The starting design is a 65-residue minibinder whose two helices lie against a largely helical surface of its target, a glycosyl transferase family 1 domain-containing protein from Cytophagales. All complexes described here are models, and every binding outcome is a prediction drawn from them, not a measurement.

Target sequence: MPIAPLLKKYAIQQRYFISPNQFWIHKNHSIILEALAQMLKENHSLDFEVVFTGKEFDFRSPDYTTHLKNYVEQNGLSPYVKFLGFIDRKEQLQLMNHALAIIQPSLFEGWSTVVEDAKAMNQFLLVSDIPVHREQLKQQAYFFNPQESQDLINLLLRYLDEMPTKQGQSYHVSIEQFARNFLSIIRFK

Starting binder sequence: MLSREERLLRRLERLMGRLSALAERIRERQVERGEPITEEDVQAIVSVAREIFSVKRKYIQEVVQ

The predicted pose of the binder on its target:
Amino acid sequence: MPIAPLLKKYAIQQRYFISPNQFWIHKNHSIILEALAQMLKENHSLDFEVVFTGKEFDFRSPDYTTHLKNYVEQNGLSPYVKFLGFIDRKEQLQLMNHALAIIQPSLFEGWSTVVEDAKAMNQFLLVSDIPVHREQLKQQAYFFNPQESQDLINLLLRYLDEMPTKQGQSYHVSIEQFARNFLSIIRFK
Amino acid sequence: MLSREERLLRRLERLMGRLSALAERIRERQVERGEPITEEDVQAIVSVAREIFSVKRKYIQEVVQ
């Protein structure tokens, strides 16, 4: 699937990071927006965009996405942030593959499918430093404190300066740990 | 005639169904009899999951190349 028509379709005009999470509050989209707002204030402009994909409504937190979009408007982030909503899976995978890196800022995960998809396509990740991410990722990742937007700023700047090579050695999944995490969820029901 | 991508996606869907069915049998045994999750249960999930992750990787690589 060619990338150029897809970038045009979604009006992505610059190099970009992507965060492909459903809009649940624990996915912590806010830390990305806070980081961008601070960078914009310090630098007057950004030479990249951040793309969000995922279902934008969650009954349990119905105002969450609206609050994120209001933050974007209030902080002048509209030129740099795209909310694509729920998009075709193959389009999402292509956007993930052509991104600078994937940002996964979650406060909590059982087993992150975003991380596993990124590993399968040999993509680089900027991820929150939580135990499950440390278990899922052995290579091609920078870790940040999900409570500290400055950590994410530092990793964004480091990534843009270094532009690390995306050469995975071998594909690895901690399948036994996946199975135990999967079964621990079943036990509560 | 199905493409490689479509064959991989259909296989992935079948494997996810197998995982779901296995998980439901384990959960029912816990609920009905109060039995703990065993190492045999873990290894049954591992067996299906290994195939799932292998096929998912191939599917993703087929889509993004």
């Amino acid at each position: 699937m060619p990338i150029a028509p897809l970038l045009k379709k979604y009006a992505i005009q610059q190099r970009y990071f992507i965060s492909p999470n459903q809009f649940w509050i624990h996915k912590n989209h806010s830390i990305i927006l806070e980081a961008l707002a601070q960078m914009l204030k310090e630098n007057h402009s950004l030479d990249f965009e951040v793309v969000f994909t995922g279902k934008e409504f969650d009954f349990r937190s119905p105002d969450y996405t609206t609050h994120l979009k209001n933050y974007v408007e209030q902080n002048g982030l509209s030129p740099y942030v795209k909310f694509l909503g729920f998009i075709d899976r193959k389009e999402q995978l292509q956007l993930m593959n052509h991104a600078l890196a994937i940002i996964q800022p979650s406060l909590f995960e059982g087993w992150s499918t975003v991380v596993e998809d990124a590993k399968a396509m040999n993509q680089f990740l900027l991820v929150s430093d939580i135990p499950v991410h440390r278990e899922q990722l052995k290579q091609q990742a920078y870790f940040f404190n999900p409570q500290e937007s400055q950590d994410l700023i530092n990793l964004l700047l480091r990534y843009l300066d270094e532009m690390p090579t995306k050469q995975g050695q071998s594909y690895h999944v901690s399948i036994e740990q996946f199975a135990r995490n999967f079964l621990s969820i079943i036990r509560f029901k | 005639m199905l493409s490689r991508e479509e064959r991989l996606l259909r296989r992935l869907e079948r494997l996810m169904g197998r995982l779901s069915a296995l998980a439901e049998r384990i959960r029912e045994r816990q609920v009905e009899r109060g039995e703990p999750i065993t190492e045999e249960d873990v290894q049954a999930i591992v067996s299906v999951a290994r195939e799932i992750f292998s096929v998912k990787r191939k599917y993703i690589q087929e889509v993004v190349q």

The binder's first helix rests Leu19, Ala23 and Ile26 on a hydrophobic patch formed by target Phe182, Leu183 and Ile186. Its second helix runs the length of the site, placing Ile45 on the same patch, Phe53 against target Glu116, Val173 and Phe178, and Ile60 and Val64 against target Leu93 and Met121. Binder Glu5, Glu39 and Lys56 form salt bridges with target Lys90, Arg180 and Asp117, respectively. Each mutant is made from and compared with the reference, the best design so far, which is initially the starting design. All substitutions are in the binder.

F53Y+Q65D adds a hydroxyl to the ring that lies against target Glu116, Val173 and Phe178, and replaces the terminal Gln65, which only grazes target Met1 and Gln94. The mutant comes out behind in the prediction. Tyr53 keeps the ring's partners, reaches target Ile175 and hydrogen-bonds to Trp111, while binder Arg50 loses Ile175. Burying a hydroxyl may cost more than the bond returns, although Asp65 could also contribute.

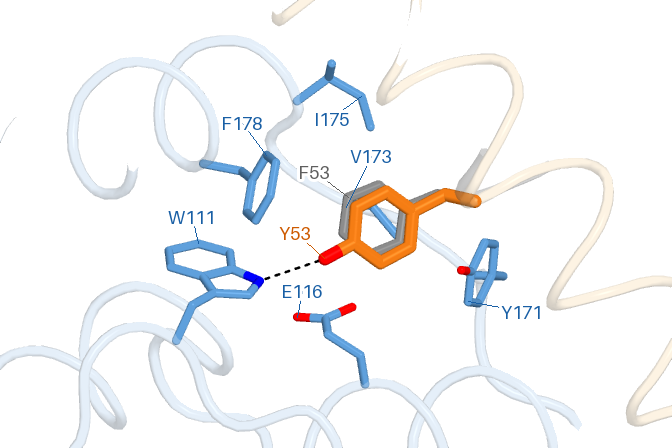
F53Y beside target Trp111, Glu116, Val173 and Phe178, with the old side chain in gray, the new one in orange and target residues in blue. In every panel, a dashed line is a polar contact in that particular model; the text follows the consensus of the predictions, so the two can differ.

F53L exchanges the same ring, set against target Glu116, Val173 and Phe178, for a branched aliphatic side chain. Computed binding goes down sharply. The binder can no longer be placed reliably on the target, so no new contacts can be described. Leucine is also hydrophobic, which suggests that the site depends on the size and flat shape of the ring.

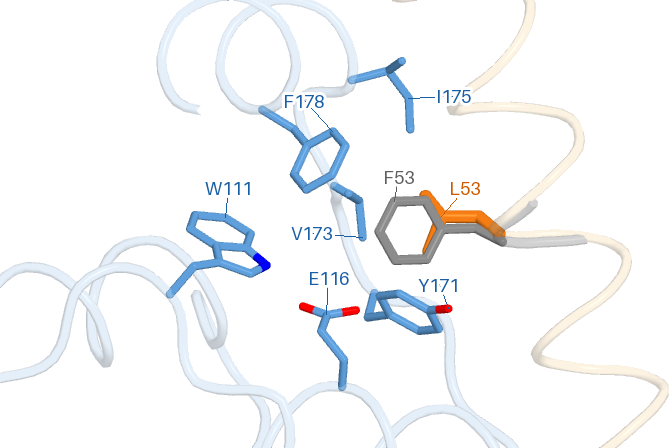
F53L with target Trp111, Glu116, Val173 and Phe178.

I45M+V46R alters two neighbors: Ile45 touches target Ala179, Phe182 and Leu183, and Val46 touches target Ile175 and Glu176. The result is a large predicted loss. Met45 gives up Ala179, and Arg46 keeps the valine's partners without forming a salt bridge to Glu176. The bridge from binder Glu39 to target Arg180 also disappears. Longer side chains may fit poorly where the helices run close together, but the two effects cannot be separated.

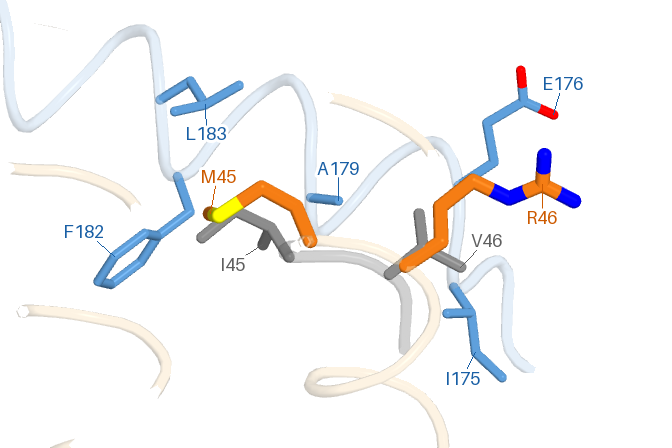
I45M+V46R opposite target Ile175, Glu176, Ala179, Phe182 and Leu183.

E39M+R50N+I60H spans the second helix. Glu39 pairs with target Arg180 while lying near the like-charged Glu176, Arg50 leans on target Ile175, and Ile60 sits among target Leu93, Asp117, Ala120 and Met121. The combination is predicted to be severely damaging, and modeling yields no dependable arrangement of the complex. Removing a salt bridge and putting a polar ring on a mostly nonpolar surface are both plausible causes.

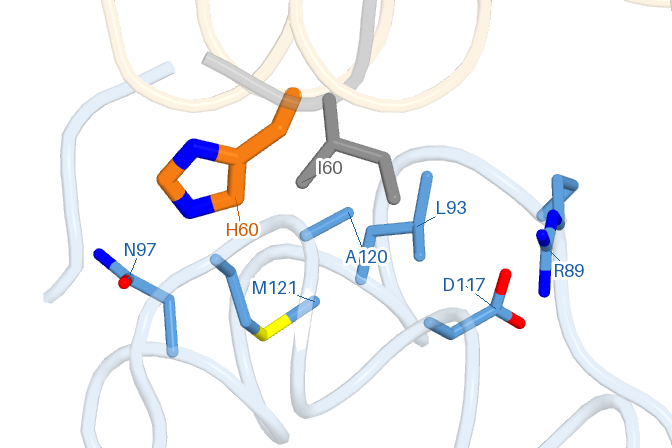
I60H with target Leu93, Asp117, Ala120 and Met121.

A23E+I26V lies in the first helix, where Ala23 meets target Phe182 and Ile186, and Ile26 meets target Leu183. The pair is predicted to be tolerated, with no clear change, and the reference stands. Glu23 adds a salt bridge to target Lys189, and Val26 reaches Ile186. A bridge to the end of the target chain is probably exposed to water and may therefore be worth little.

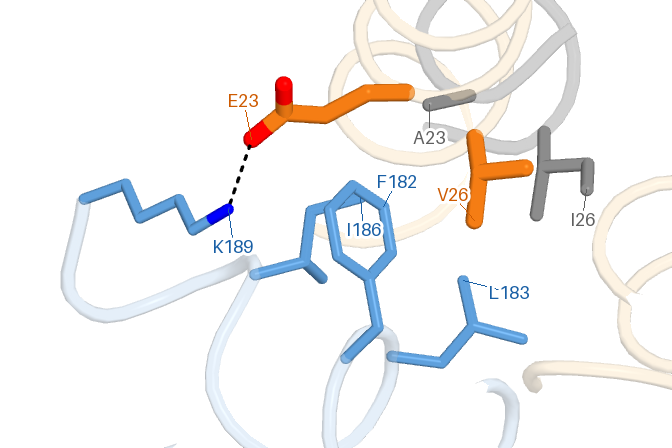
A23E+I26V near target Phe182, Leu183, Ile186 and Lys189.

I45V trims one carbon from the side chain that contacts target Ala179, Phe182 and Leu183. It is expected to enhance affinity, and the mutant becomes the reference. Val45 retains Ala179 and Leu183 but no longer reaches Phe182, so added contact does not explain the result. A smaller branched residue may let the helices settle together more comfortably.

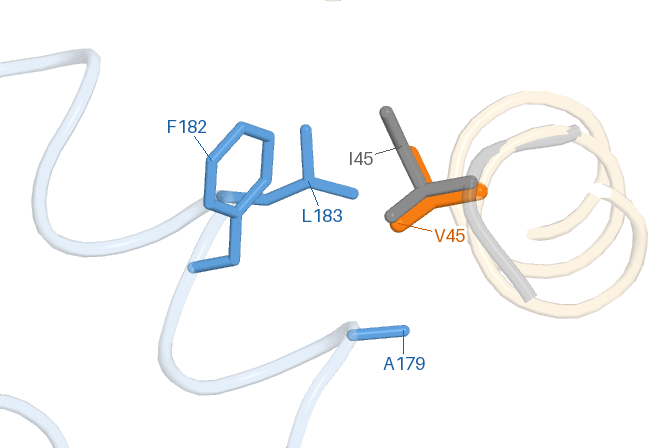
I45V facing target Ala179, Phe182 and Leu183.

V46A+R57Y shortens Val46, which rests on target Ile175 and Glu176, and replaces Arg57, which in this reference touches target Ala120. Computed binding goes up, and both substitutions are carried forward. Tyr57 lies against target Tyr171 as well as Ala120, whereas Ala46 makes only glancing contact. Binder Gln43 gains a hydrogen bond to target Glu176, and Val45 now reaches target Phe182. Aromatic packing, relief of crowding or both could be responsible.

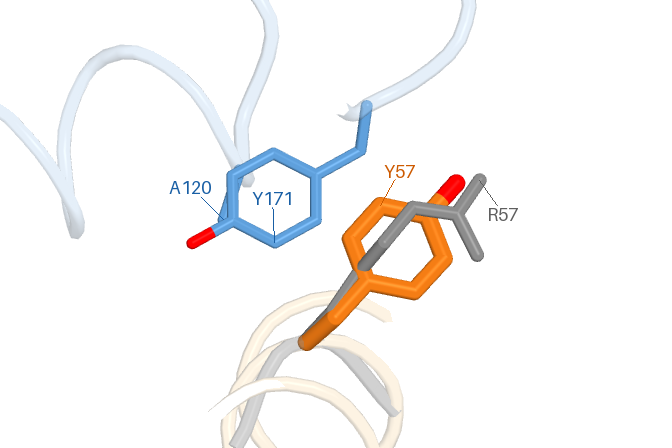
R57Y next to target Ala120 and Tyr171.

V64I enlarges the residue that covers target Leu93, Asn97 and Met121. Predicted binding is essentially unchanged, and the substitution is not kept. Ile64 has the same partners as the valine, so the extra carbon seems to find little new surface at this end of the helix.

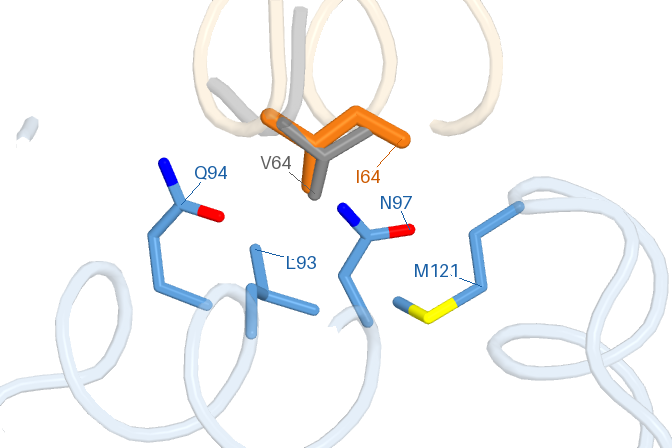
V64I beside target Leu93, Gln94, Asn97 and Met121.

A23G+V64I repeats that substitution over target Leu93, Asn97 and Met121 and removes the Ala23 methyl group from target Phe182. The mutant comes out level in the prediction, leaving the reference in place. Gly23 only brushes the target, Ile64 keeps the valine's contacts, and binder Leu19 picks up target Phe178. Although glycine generally weakens helices, any cost here appears small or offset.

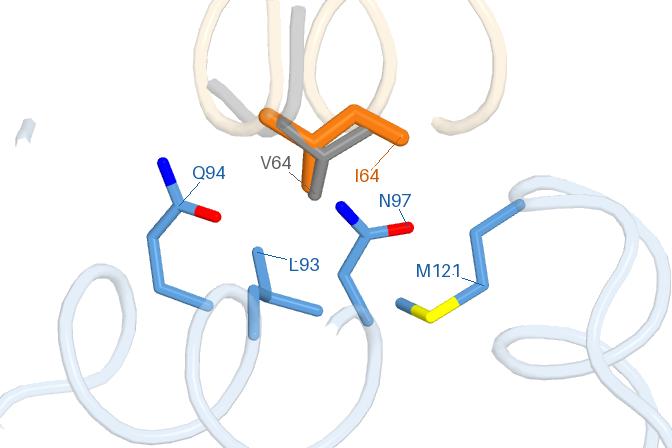
V64I, as part of A23G+V64I, with target Leu93, Asn97 and Met121.

In Q30A+K56N+V64I, the outgoing Gln30 skims target Arg187, Lys56 pairs with target Asp117 but lies near the positive Arg89, and Val64 covers target Leu93, Asn97 and Met121. The set is predicted to be advantageous and becomes the reference. Asn56 hydrogen-bonds to both Arg89 and Asp117, and Ile64 keeps Asn97 and Met121. Ala30 makes no lasting contact, although its neighbor Val31 now meets Arg187. Since V64I was neutral alone, relief of charge repulsion at position 56 is an attractive explanation, but Q30A or the combination may also matter.

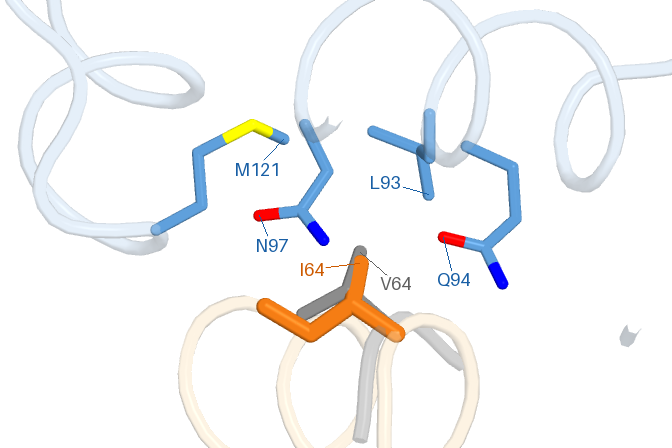
V64I, as part of Q30A+K56N+V64I, with target Leu93, Asn97 and Met121.

Y57F removes the hydroxyl from the ring that lies on target Ala120 and Tyr171. Computed binding holds steady, and the reference keeps its tyrosine. Phe57 preserves both contacts, and binder Tyr59 gains one with target Arg89. Whatever position 57 contributes therefore seems to come from the ring itself.

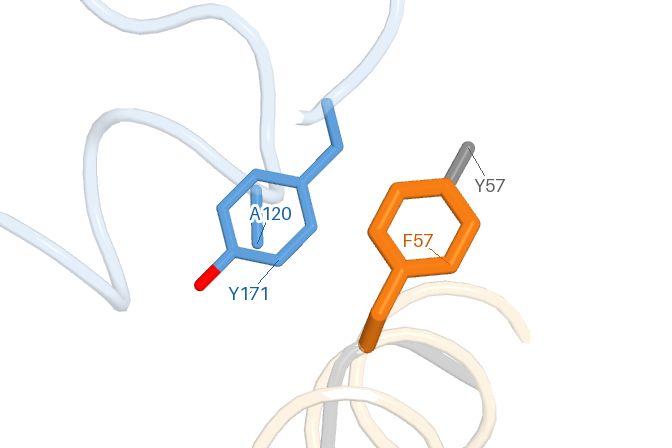
Y57F alongside target Ala120 and Tyr171.

A23M+I60L lengthens Ala23, which touches target Phe182, and moves the branch point of Ile60, which touches target Leu93, Asp117 and Met121. The pair is expected to reduce affinity greatly. Met23 spreads onto target Leu183 and Ile186, and Leu60 adds target Ala120, but binder Val45 loses Phe182. The new contacts may come at the expense of the existing fit.

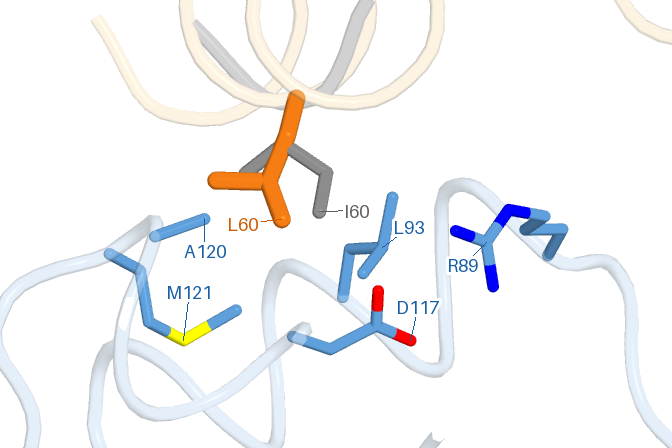
I60L among target Leu93, Asp117, Ala120 and Met121.

R50S replaces the long, charged side chain that leans on target Ile175 with a short polar one. It is predicted to be tolerated but brings no gain and is not adopted. Ser50 still touches Ile175, suggesting that neither the charge nor the reach of arginine is needed.

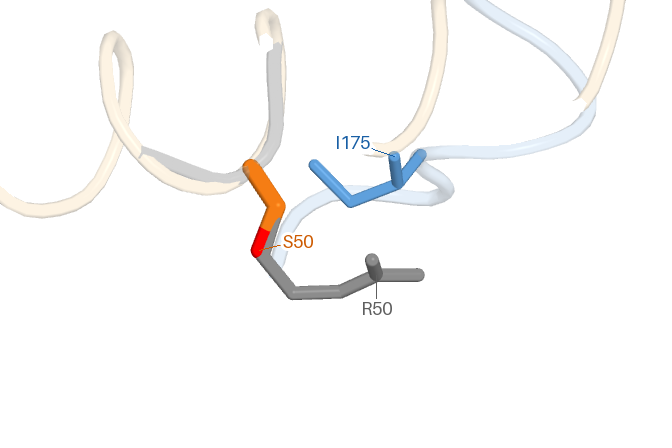
R50S beside target Ile175.

A23M on its own replaces the methyl group that rests on target Phe182. The outcome is a predicted loss. Met23 again covers target Phe182, Leu183 and Ile186, and binder Val45 again loses Phe182, so methionine may compete for a patch that is already occupied. Length alone is an unlikely cause, because glutamate was tolerated here alongside I26V. The loss is smaller than for A23M+I60L, implying that Leu60 did additional harm in that mutant.

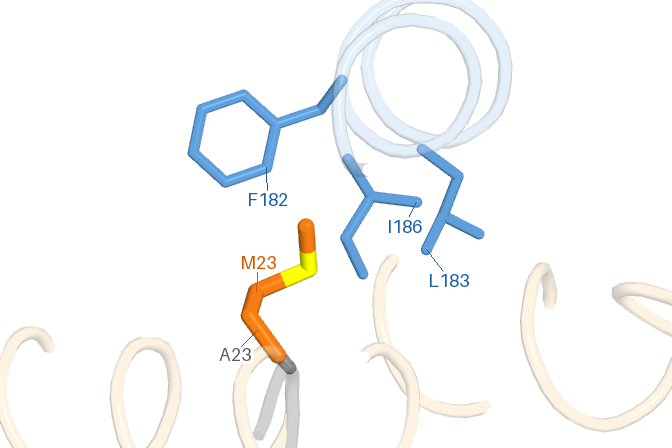
A23M facing target Phe182, Leu183 and Ile186.

D41W+I60Q+I64T changes Asp41, which scarcely reaches target Leu183, and two isoleucines: Ile60 on target Leu93, Asp117 and Met121, and Ile64 on target Asn97 and Met121. Computed binding goes down. Trp41 remains marginal to the interface and Gln60 hydrogen-bonds to Asp117, but neither Gln60 nor Thr64 retains Met121. The new bond probably fails to make up for uncovering that hydrophobic side chain, although no single substitution can be blamed.

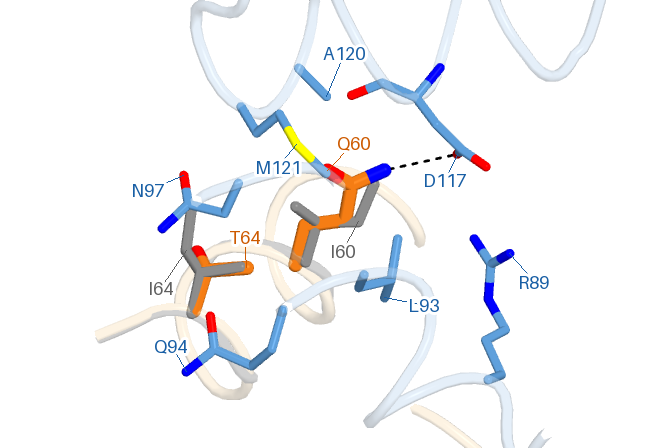
I60Q+I64T with target Leu93, Asn97, Asp117 and Met121.

I64L rearranges the side chain that contacts target Asn97 and Met121. There is neither a predicted gain nor a loss, and Ile64 stays. Leu64 additionally touches target Leu93 and Gln94. With valine, isoleucine and leucine faring alike, this position appears undemanding about aliphatic shape.

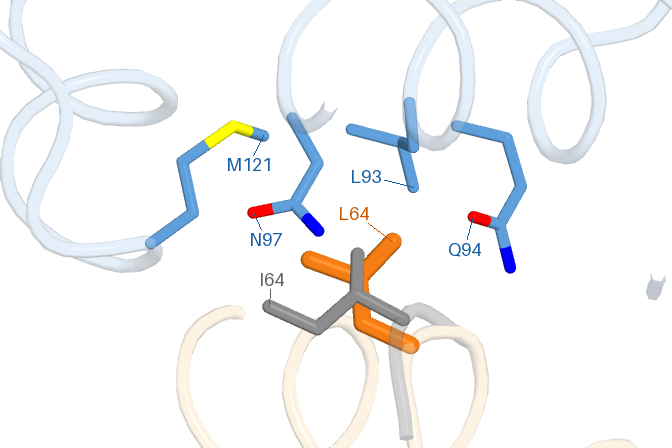
I64L near target Leu93, Gln94, Asn97 and Met121.

I37R+D41E+F53H alters the loop residue Ile37, which rests on target Leu183, Asp41, which grazes the same leucine, and Phe53, now against target Glu116, Val173, Ile175 and Phe178. The mutant comes out far behind in the prediction. His53 loses Glu116 and Phe178, Arg37 keeps Leu183 but brings positive charge near target Arg180, and Glu41 stays peripheral. The smaller, polar ring and the repulsion may both contribute.

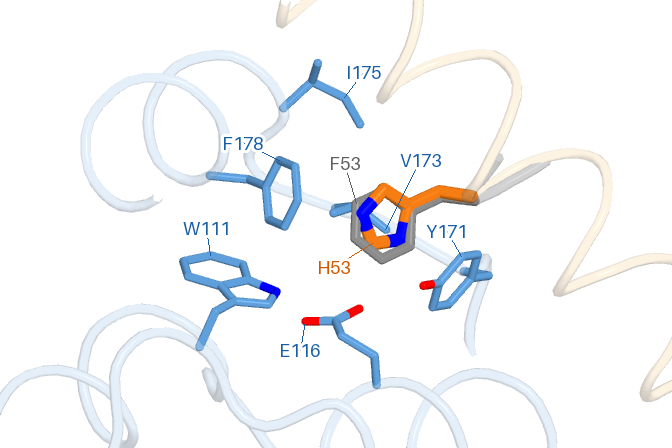
F53H with target Glu116, Val173, Ile175 and Phe178.

A46L+F53L enlarges Ala46, in faint contact with target Ile175 and Ala179, and removes the ring that lies on target Glu116, Val173, Ile175 and Phe178. The pair is predicted to be strongly damaging. Leu46 now rests on Ile175 and Ala179, while Leu53 reaches target Trp111 but loses Phe178. Given the earlier result for F53L alone, the missing ring is the likelier cause, and the effect of Leu46 remains unresolved.

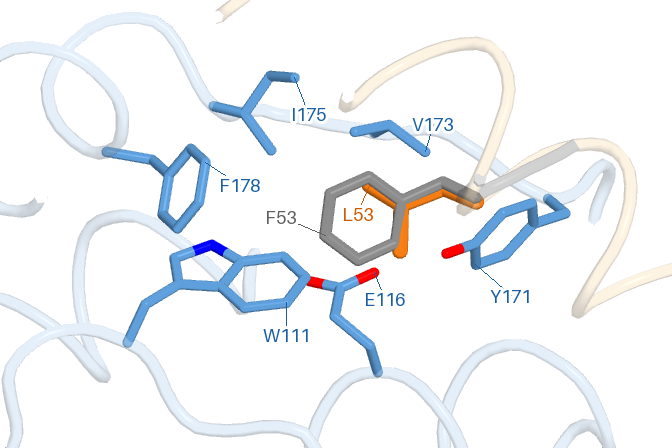
F53L, as part of A46L+F53L, with target Trp111, Glu116, Val173, Ile175 and Phe178.

The best design overall is Q30A+I45V+V46A+K56N+R57Y+V64I. Its interface is modeled with confidence, and it comes out far ahead of the starting design in the prediction.

Final binder sequence: MLSREERLLRRLERLMGRLSALAERIRERAVERGEPITEEDVQAVASVAREIFSVNYKYIQEVIQ

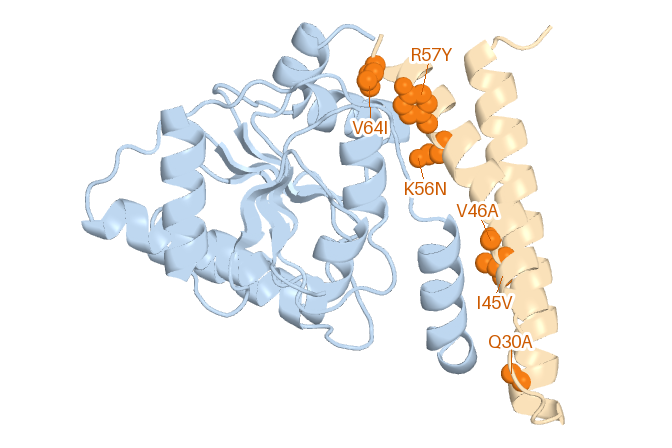
The final complex, with the target in pale blue, the binder in pale orange and side chains that differ from the start as orange spheres.

For this target, the predictions favor a second helix anchored by Phe53 against target Val173 and Phe178, and by Ile60 against target Leu93 and Met121. Every mutant that replaces either falls behind, though most carry other substitutions too. Opposite the target helix from Ile175 to Leu183, they favor compact side chains: valine at binder position 45 and, on less direct evidence, alanine at 46. The favored combinations also place an aromatic ring at 57 beside target Tyr171 and a neutral hydrogen-bonding residue at 56 between target Arg89 and Asp117. Binder position 64 accepts valine, isoleucine or leucine, and position 50 does not need its charge.

The predictions disfavor methionine at binder position 23, and combinations that put polar residues at 53 or 60, long side chains at 45 and 46, or a positive charge near target Arg180. Extra contacts alone are a poor guide to computed binding, which appears to depend more on hydrophobic side chains of fitting shape and polar groups that suit all of their neighbors.